Engineer: The target is tripartite motif-containing protein 2-like from Saccostrea cucullata, possibly just one domain: MCENRNLDICGADCEAQAVVVVNQAGTPQFKYTGHPSTTKEEKFYPHGITTDSQSLILIADYYNKSVHIIDQDGQFLRFINKCDLENPWSLCVDTRDNLFVAENMSCKVKKIKYL

The starting antibody Fv is: VH: QVQLQQSDAELVKPGASVKISCKASGYKYTIFIMHWVKQKPEQGLEWIGYIESVDGDTKYNEKFKGKATLTADKSSSTAYMQLNSLTSEDSAVYFCKMWHGYYWGQGTTLTVSS VL: DIVMTQSQKFMSTSLGNRVSVTCKASQNIGSYLAWFQQKPGQSPKTLIYSASRRQSGVPDRFTGSGSGTDFTLTINNVQSEDLAEYFCQQDYSLPFTFGGGTKLEIK

This is the structural model for those sequences.
């Protein structure tokens, strides 16, 4: 779970295969279930979730070995899928908008320039 | 208030090349994915391909491989499509479309005339 | 390639009526479908994305429905400005193909 710059709360629910975004009162804003057009048809498995200084939402997708980037309204912006990610698990963004992705099986952390 | 401004209409001879530009303004992010679409009179729309500005990665409709070359300049928020070896079948209106936000450019009319 | 079929090339209606434009995909595309409106001499305008999500600034009389292979754009309370051609497009699988279009006329 994380709080975005617009004060919305973002939660990954891997059982529901979705990211759910609510406002501070808990009112649902949207649900994001992945974007299959440029990936293999794997189950959307969101785990790690974070936001950046531009209110973008970054989502680690374990099975698709990728990071999804969507805007604060849930619209798809891009994937990060060319960094040889091995089961991306958790992630954070530093104050300079550098993305750090922790990989579950390899126990590695990768630094990614995504902007 | 996001606008995609395309370059002006072109009238060219067969065998020439043309480069159509699409500049994004009012868009708050530094990266984009830009699609290109062809429309001939009384015909439908055809998807040509897209380019990711972050790394220059492209995907093409097989029908347009060798015909179209997509490039982007992230620093100027501009995408380009070059069309090569032009024939009358390339005469059409060409649109850019940004994937994020679903913005459309105004279109660029290309006329290939002998 | 996924073939998108809009079986009705022309439709005619009267102001205030309800009209439905259909689009059929040759395979299951989930909800990865968009609807566009194109008025004569203009660029397309996005109405609906993800099968049912209305683009910002689009009147609520435009609704999208369906999933899998059968999709519908419904225009309630048709207005004179709705005279246009309507296209569907799938963004499920490359290449991202369009339907053939449906021209809406107002009597």
């Amino acid at each position: 779970m994380c709080e975005n710059r617009n004060l919305d709360i973002c939660g990954a629910d891997c059982e529901a295969q979705a990211v759910v975004v609510v406002n501070q009162a808990g009112t649902p804003q949207f649900k994001y279930t992945g974007h299959p057009s440029t990936t293999k048809e794997e189950k959307f498995y969101p785990h790690g979730i974070t936001t950046d200084s531009q209110s973008l939402i970054l989502i680690a997708d374990y099975y698709n070995k990728s990071v999804h980037i969507i805007d604060q309204d849930g619209q798809f912006l891009r994937f990060i899928n060319k960094c040889d990610l091995e089961n991306p698990w958790s992630l954070c963004v530093d104050t300079r908008d550098n993305l750090f992705v922790a990989e579950n099986m390899s126990c590695k952390v990768k630094k990614i320039k995504y902007l | 208030q996001v606008q995609l401004q395309q370059s002006d209409a072109e009238l060219v001879k067969p065998g020439a090349s043309v480069k159509i530009s699409c500049k994004a303004s009012g868009y708050k992010y530094t990266i984009f994915i830009m699609h290109w679409v062809k429309q001939k009179p009384e015909q439908g729309l055809e998807w040509i391909g897209y380019i990711e500005s972050v790394d220059g990665d492209t995907k093409y409709n097989e029908k347009f491989k060798g015909k179209a070359t997509l490039t982007a300049d992230k620093s100027s928020s501009t995408a380009y499509m070059q069309l090569n070896s032009l024939t009358s079948e390339d005469s059409a209106v060409y649109f850019c479309k940004m994937w994020h936000g679903y913005y459309w450019g105004q279109g660029t009319t290309l006329t290939v005339s002998s | 390639d996924i073939v998108m079929t809009q079986s009705q090339k022309f439709m005619s209606t009267s102001l205030g009526n309800r009209v439905s434009v259909t689009c059929k995909a040759s395979q299951n595309i989930g909800s990865y479908l968009a609807w566009f409106q194109q008025k004569p001499g203009q660029s397309p305008k996005t109405l609906i994305y993800s099968a049912s999500r209305r683009q910002s600034g689009v009147p609520d009389r435009f609704t999208g429905s369906g999933s899998g292979t059968d999709f519908t754009l419904t225009i309630n309370n048709v207005q004179s400005e709705d005279l246009a051609e309507y296209f569907c497009q799938q963004d499920y699988s490359l290449p991202f193909t369009f339907g053939g279009g449906t021209k809406l006329e107002i009597k």

How does it sit?

Analyst: All structures and binding effects here are computed, not measured. Numbering runs sequentially along each chain. Heavy-chain Tyr29, Ile31, Ile33, Trp99 and His100 cover the target's Gln75 to Arg78 stretch, while heavy-chain Asp55 and Asp57 form salt bridges with its Lys82. Light-chain Tyr32 and Tyr92 rest against the target's Pro36.

Engineer: The first step puts arginine in place of heavy-chain Tyr29 and aspartate in place of light-chain Tyr49. Stronger or weaker?

Analyst: Far weaker, by prediction. Tyr29 lies against the target's Gln54, Leu56 and Leu77, and Tyr49 hydrogen-bonds to its Gln75. The variant has no reliable placement, and neither mutation can be blamed alone.

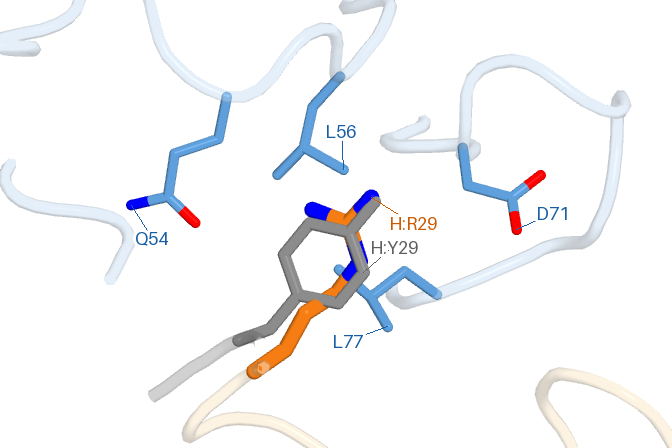
Arginine in place of heavy-chain Tyr29 near target Gln54, Leu56 and Leu77, with the old side chain gray, the new orange and target residues blue. Only one of the repeated predictions is pictured each time, with dashes for its possible hydrogen bonds; the text follows the consensus of the predictions, so the two can differ.

Engineer: Is binding preserved with leucine in place of light-chain Asp91?

Analyst: No, predicted binding falls sharply. This CDR-L3 aspartate only grazes the target's His35, and the variant's pose is uncertain, so contacts don't explain the loss.

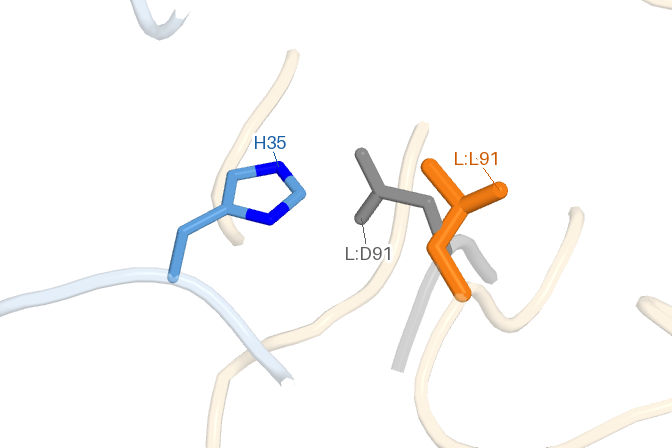
Leucine in place of light-chain Asp91, near target His35.

Engineer: How would you classify tryptophan in place of heavy-chain Glu52?

Analyst: As strongly detrimental in the prediction. Glu52, in CDR-H2, just brushes the target's Arg78. No dependable pose emerges, but a bulky ring may fit poorly where an acid complements nearby positive charge.

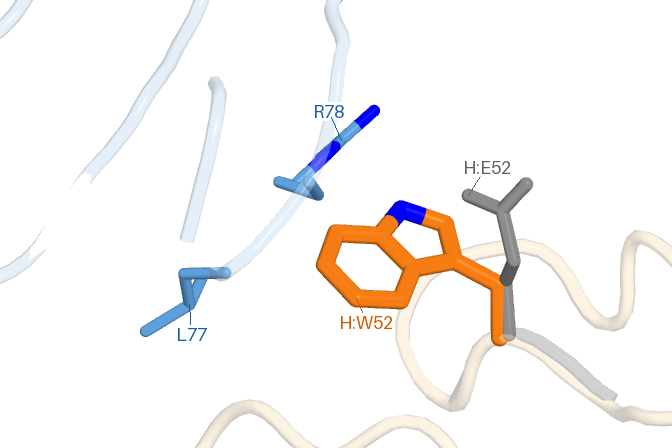
Tryptophan in place of heavy-chain Glu52, overlaid on the earlier pose, near target Leu77 and Arg78.

Engineer: Does serine in place of heavy-chain Tyr102 tighten the hold?

Analyst: Seemingly not; the predicted grip loosens. Tyr102 hardly reaches the target's Gln75, and the variant cannot be placed reliably. Perhaps the ring supports CDR-H3.

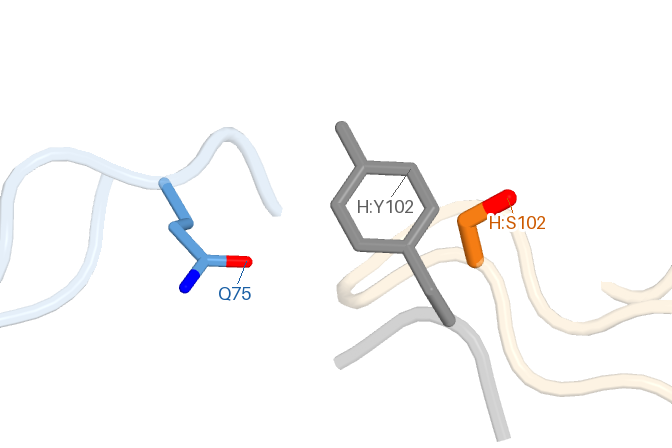
Serine in place of heavy-chain Tyr102, near target Gln75.

Engineer: Is valine in place of heavy-chain His100 bad news?

Analyst: Yes, predicted binding suffers badly. His100 hydrogen-bonds to the target's Asp71 and nestles against Gln75 and Leu77. Valine's side chain cannot make that bond, though the variant's pose is unresolved.

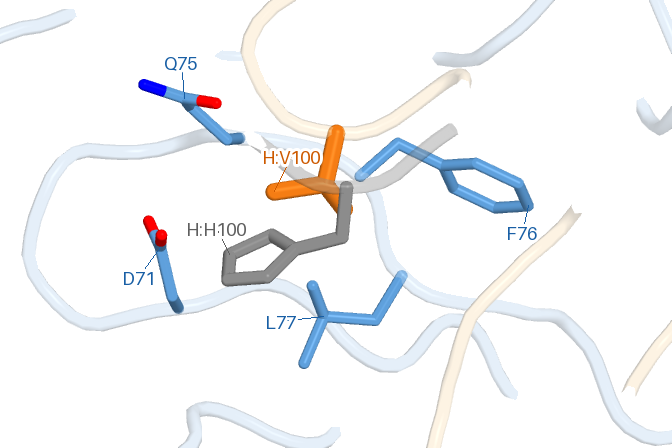
Valine in place of heavy-chain His100, near target Asp71, Gln75 and Leu77.

Engineer: Does binding go down with histidine in place of heavy-chain Tyr102?

Analyst: No, it is predicted to rise, making this the current lead. Histidine also just skims the target's Gln75, but light-chain Tyr32 gains a hydrogen bond to target Thr33, and light-chain Tyr92 a backbone bond to target Ser37. The benefit looks indirect, perhaps from a smaller ring that still supports the loop.

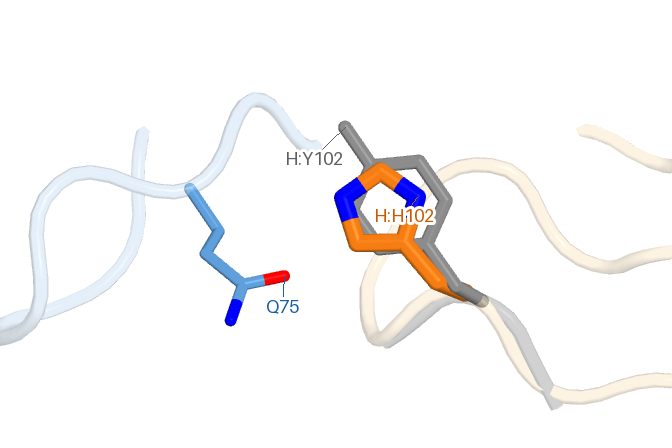
Histidine in place of heavy-chain Tyr102, near target Gln75.

Engineer: With glutamate in place of heavy-chain Trp99, is it stronger or weaker than the current lead?

Analyst: Stronger, by prediction, and it carries forward. Tryptophan leans on the target's His35 and Phe76; glutamate keeps Phe76 and hydrogen-bonds to His35, suggesting that histidine prefers a polar partner. Heavy-chain Lys59 and light-chain Leu94 now reach target Thr38, although light-chain Tyr32 loses its hydrogen bonds and light-chain Tyr92 leaves target Pro36.

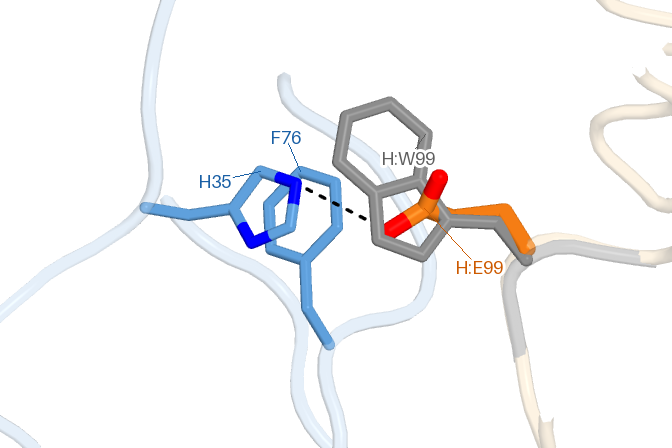
Glutamate in place of heavy-chain Trp99, near target His35 and Phe76.

Engineer: Does binding survive tyrosine in place of heavy-chain Ile33 with arginine in place of heavy-chain Lys59?

Analyst: It is predicted to decline. Tyrosine keeps the target's Arg78 and adds Phe76, but arginine gives up Thr38 and scarcely meets Thr39. Heavy-chain Ile31 loses target Leu77, and a salt bridge the current lead has between heavy-chain Glu52 and target Lys82 breaks. Either mutation could be responsible.

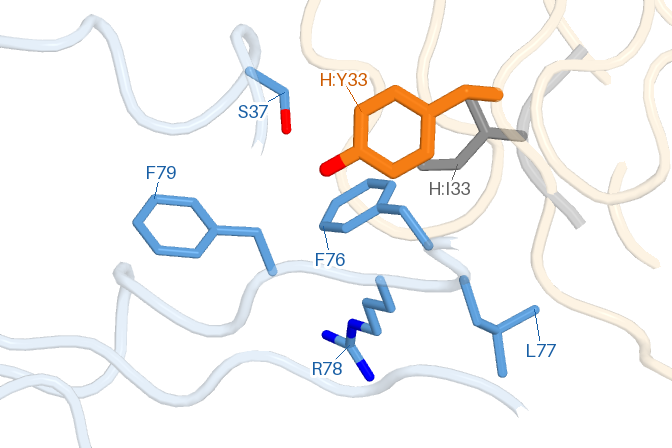
Tyrosine in place of heavy-chain Ile33, near target Phe76 and Arg78.

Engineer: How do you rate threonine in place of heavy-chain Ile31 with tyrosine in place of heavy-chain Asp55?

Analyst: Detrimental, as modelled. Threonine hydrogen-bonds to the target's Arg78 but abandons Leu77 and Leu115. Tyrosine trades the salt bridge to target Lys82 for contact with Cys83 and a bond to Lys113's backbone. Heavy-chain Glu52 switches from Lys82 to Arg78. The new bonds apparently don't repay the combined losses.

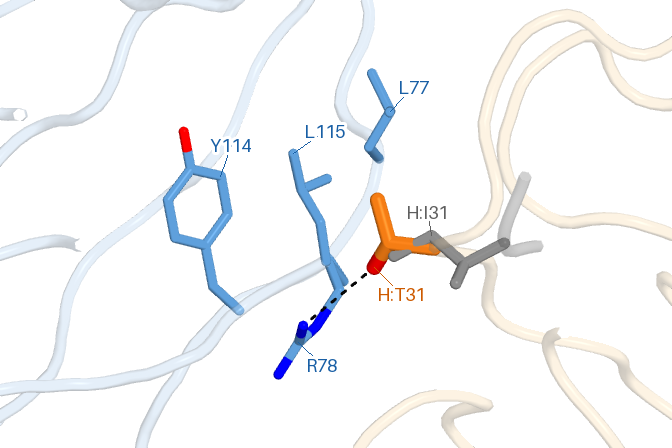
Threonine in place of heavy-chain Ile31, near target Leu77, Arg78 and Leu115.

Engineer: Does phenylalanine in place of light-chain Ser93 grip more tightly?

Analyst: Seemingly not; the predicted grip is similar. Neither side chain steadily touches the target, so serine stays.

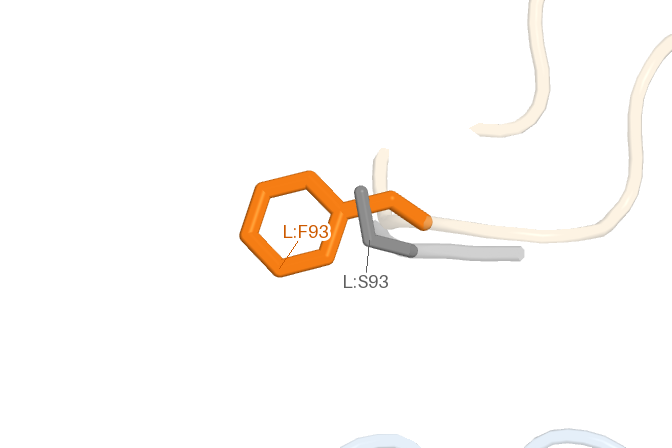
Phenylalanine in place of light-chain Ser93, with no target residue close enough to draw.

Engineer: Does arginine in place of heavy-chain Tyr29 hurt by itself?

Analyst: Yes, predicted binding suffers. Arginine hydrogen-bonds to the backbone of target Gln54 and keeps Leu56, but loses Leu77. A ring probably covers these leucines better than a charged chain.

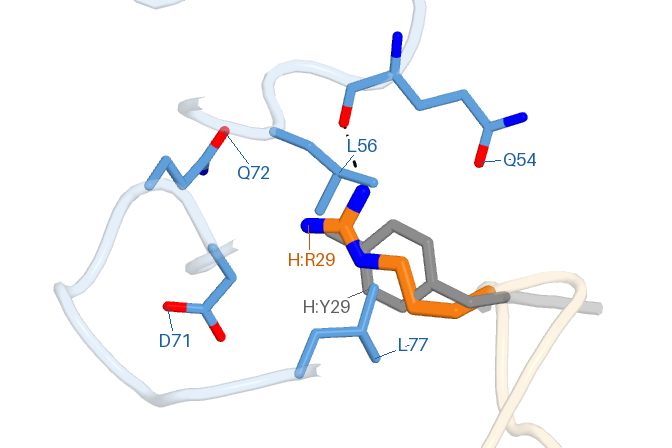
Arginine in place of heavy-chain Tyr29, near target Gln54, Leu56 and Leu77.

Engineer: Does binding drop with phenylalanine in place of light-chain Tyr49?

Analyst: No, it stays about level in the prediction. This framework tyrosine now only grazes the target's Gln75, while phenylalanine rests against it, so the hydroxyl seems dispensable. The current lead stands.

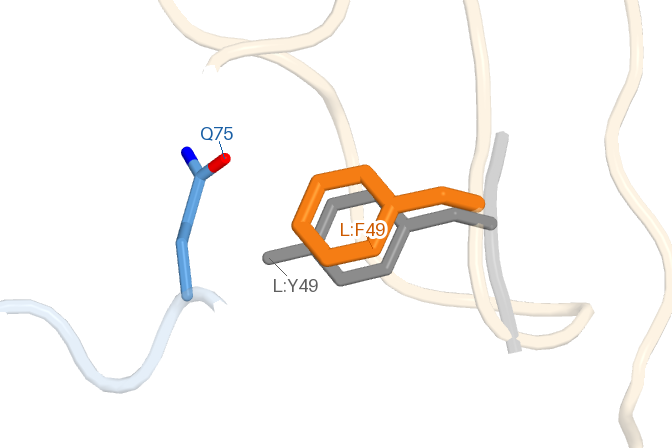
Phenylalanine in place of light-chain Tyr49, near target Gln75.

Engineer: Aspartate in place of light-chain Gly30, with asparagine in place of light-chain Asp91: stronger or weaker?

Analyst: Stronger, by prediction, and both join the current lead. Position 30 makes no lasting contact either way, and position 91 touches the target's Pro36 before and after. Contacts don't explain the gain or show which mutation matters.

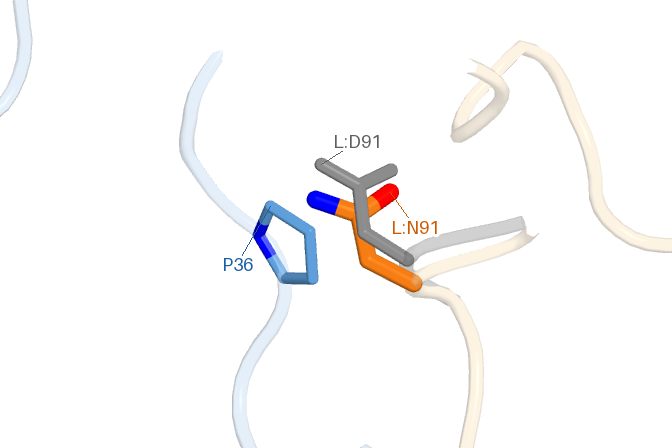
Asparagine in place of light-chain Asp91, near target Pro36.

Engineer: Is binding preserved with glycine in place of light-chain Tyr32?

Analyst: Essentially, the prediction says. Most contact with the target's Pro36 disappears, and heavy-chain Lys59 leaves target Thr38, so these contacts may contribute little. The mutation isn't kept.

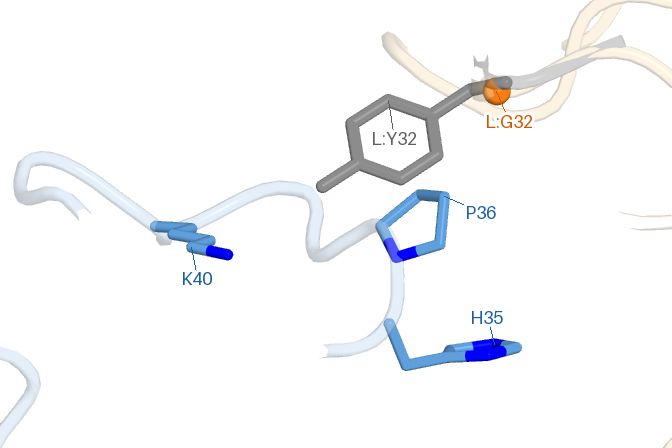
Glycine in place of light-chain Tyr32, near target His35 and Pro36.

Engineer: How would you classify valine in place of heavy-chain His100 in the current lead?

Analyst: Strongly detrimental again, as modelled. Valine still touches the target's Gln75 and Leu77 but loses Phe76 and the hydrogen bond to Asp71. Histidine's combination of a flat ring and a donor likely anchors CDR-H3.

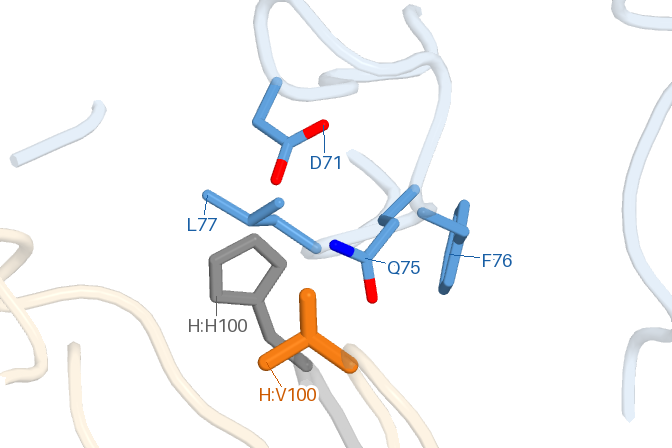
Valine in place of heavy-chain His100, near target Asp71, Gln75, Phe76 and Leu77.

Engineer: Does histidine in place of heavy-chain Asp55 hold on more tightly?

Analyst: Seemingly not; the predicted grip loosens greatly. A hydrogen bond to the target's Arg78 replaces the salt bridge to Lys82, and heavy-chain Glu52 again defects to Arg78. As the tyrosine variant hinted, Lys82 seems to need an acid here.

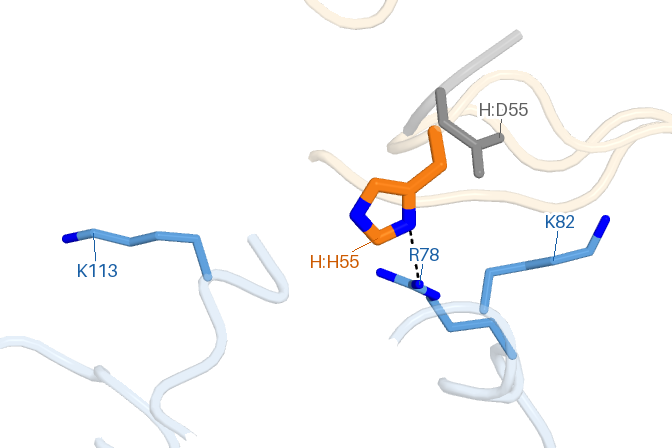
Histidine in place of heavy-chain Asp55, near target Arg78 and Lys82.

Engineer: Is asparagine in place of heavy-chain Tyr27, with arginine in place of light-chain Tyr32, bad news?

Analyst: Yes, predicted binding falls steeply. Position 27 loses its faint touch on the target's Leu77. Arginine keeps target Pro36 and bonds to the backbone of Thr33 and Gly34, but heavy-chain Glu52 and Asp55 both release target Lys82. That may be the cost, though neither mutation is isolated.

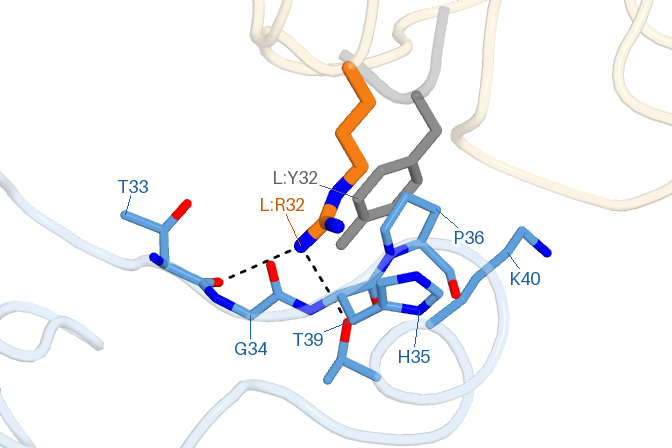
Arginine in place of light-chain Tyr32, near target Thr33, Gly34 and Pro36.

Engineer: Which design is best overall?

Analyst: The one with heavy-chain Glu99 and His102 and light-chain Asp30 and Asn91. It is predicted to bind far better than the start, with a confidently modelled interface: VH: QVQLQQSDAELVKPGASVKISCKASGYKYTIFIMHWVKQKPEQGLEWIGYIESVDGDTKYNEKFKGKATLTADKSSSTAYMQLNSLTSEDSAVYFCKMEHGHYWGQGTTLTVSS VL: DIVMTQSQKFMSTSLGNRVSVTCKASQNIDSYLAWFQQKPGQSPKTLIYSASRRQSGVPDRFTGSGSGTDFTLTINNVQSEDLAEYFCQQNYSLPFTFGGGTKLEIK

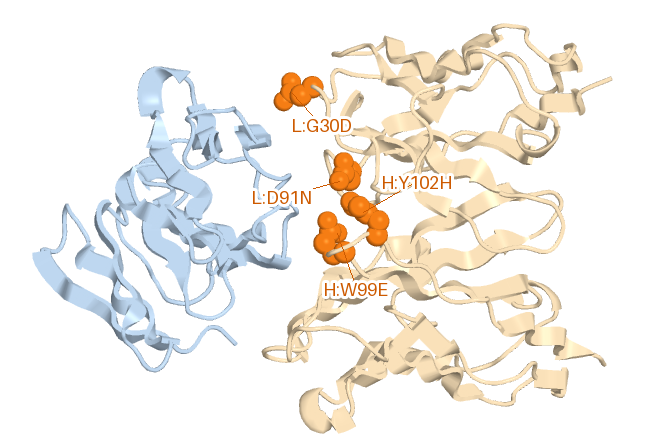
The final complex, with the target pale blue, the binder pale orange and side chains that differ from the start as orange spheres.

Engineer: What does this target want from a binder?

Analyst: The predictions favor histidine at heavy-chain 100, bonding to the target's Asp71, and glutamate at heavy-chain 99, bonding to its His35. They favor acids at heavy-chain 52, 55 and 57 around target Lys82, an aromatic ring at heavy-chain 29 over target Leu56 and Leu77, and a compact ring at heavy-chain 102. Less certainly, they favor keeping heavy-chain Ile31 and Ile33, and pairing light-chain Asp30 with Asn91. Light-chain 32, 49 and 93 each tolerate a single tested substitution. The predictions argue against leucine at light-chain 91, bulk at heavy-chain 52, and trading Lys82 salt bridges or leucine coverage for stray hydrogen bonds.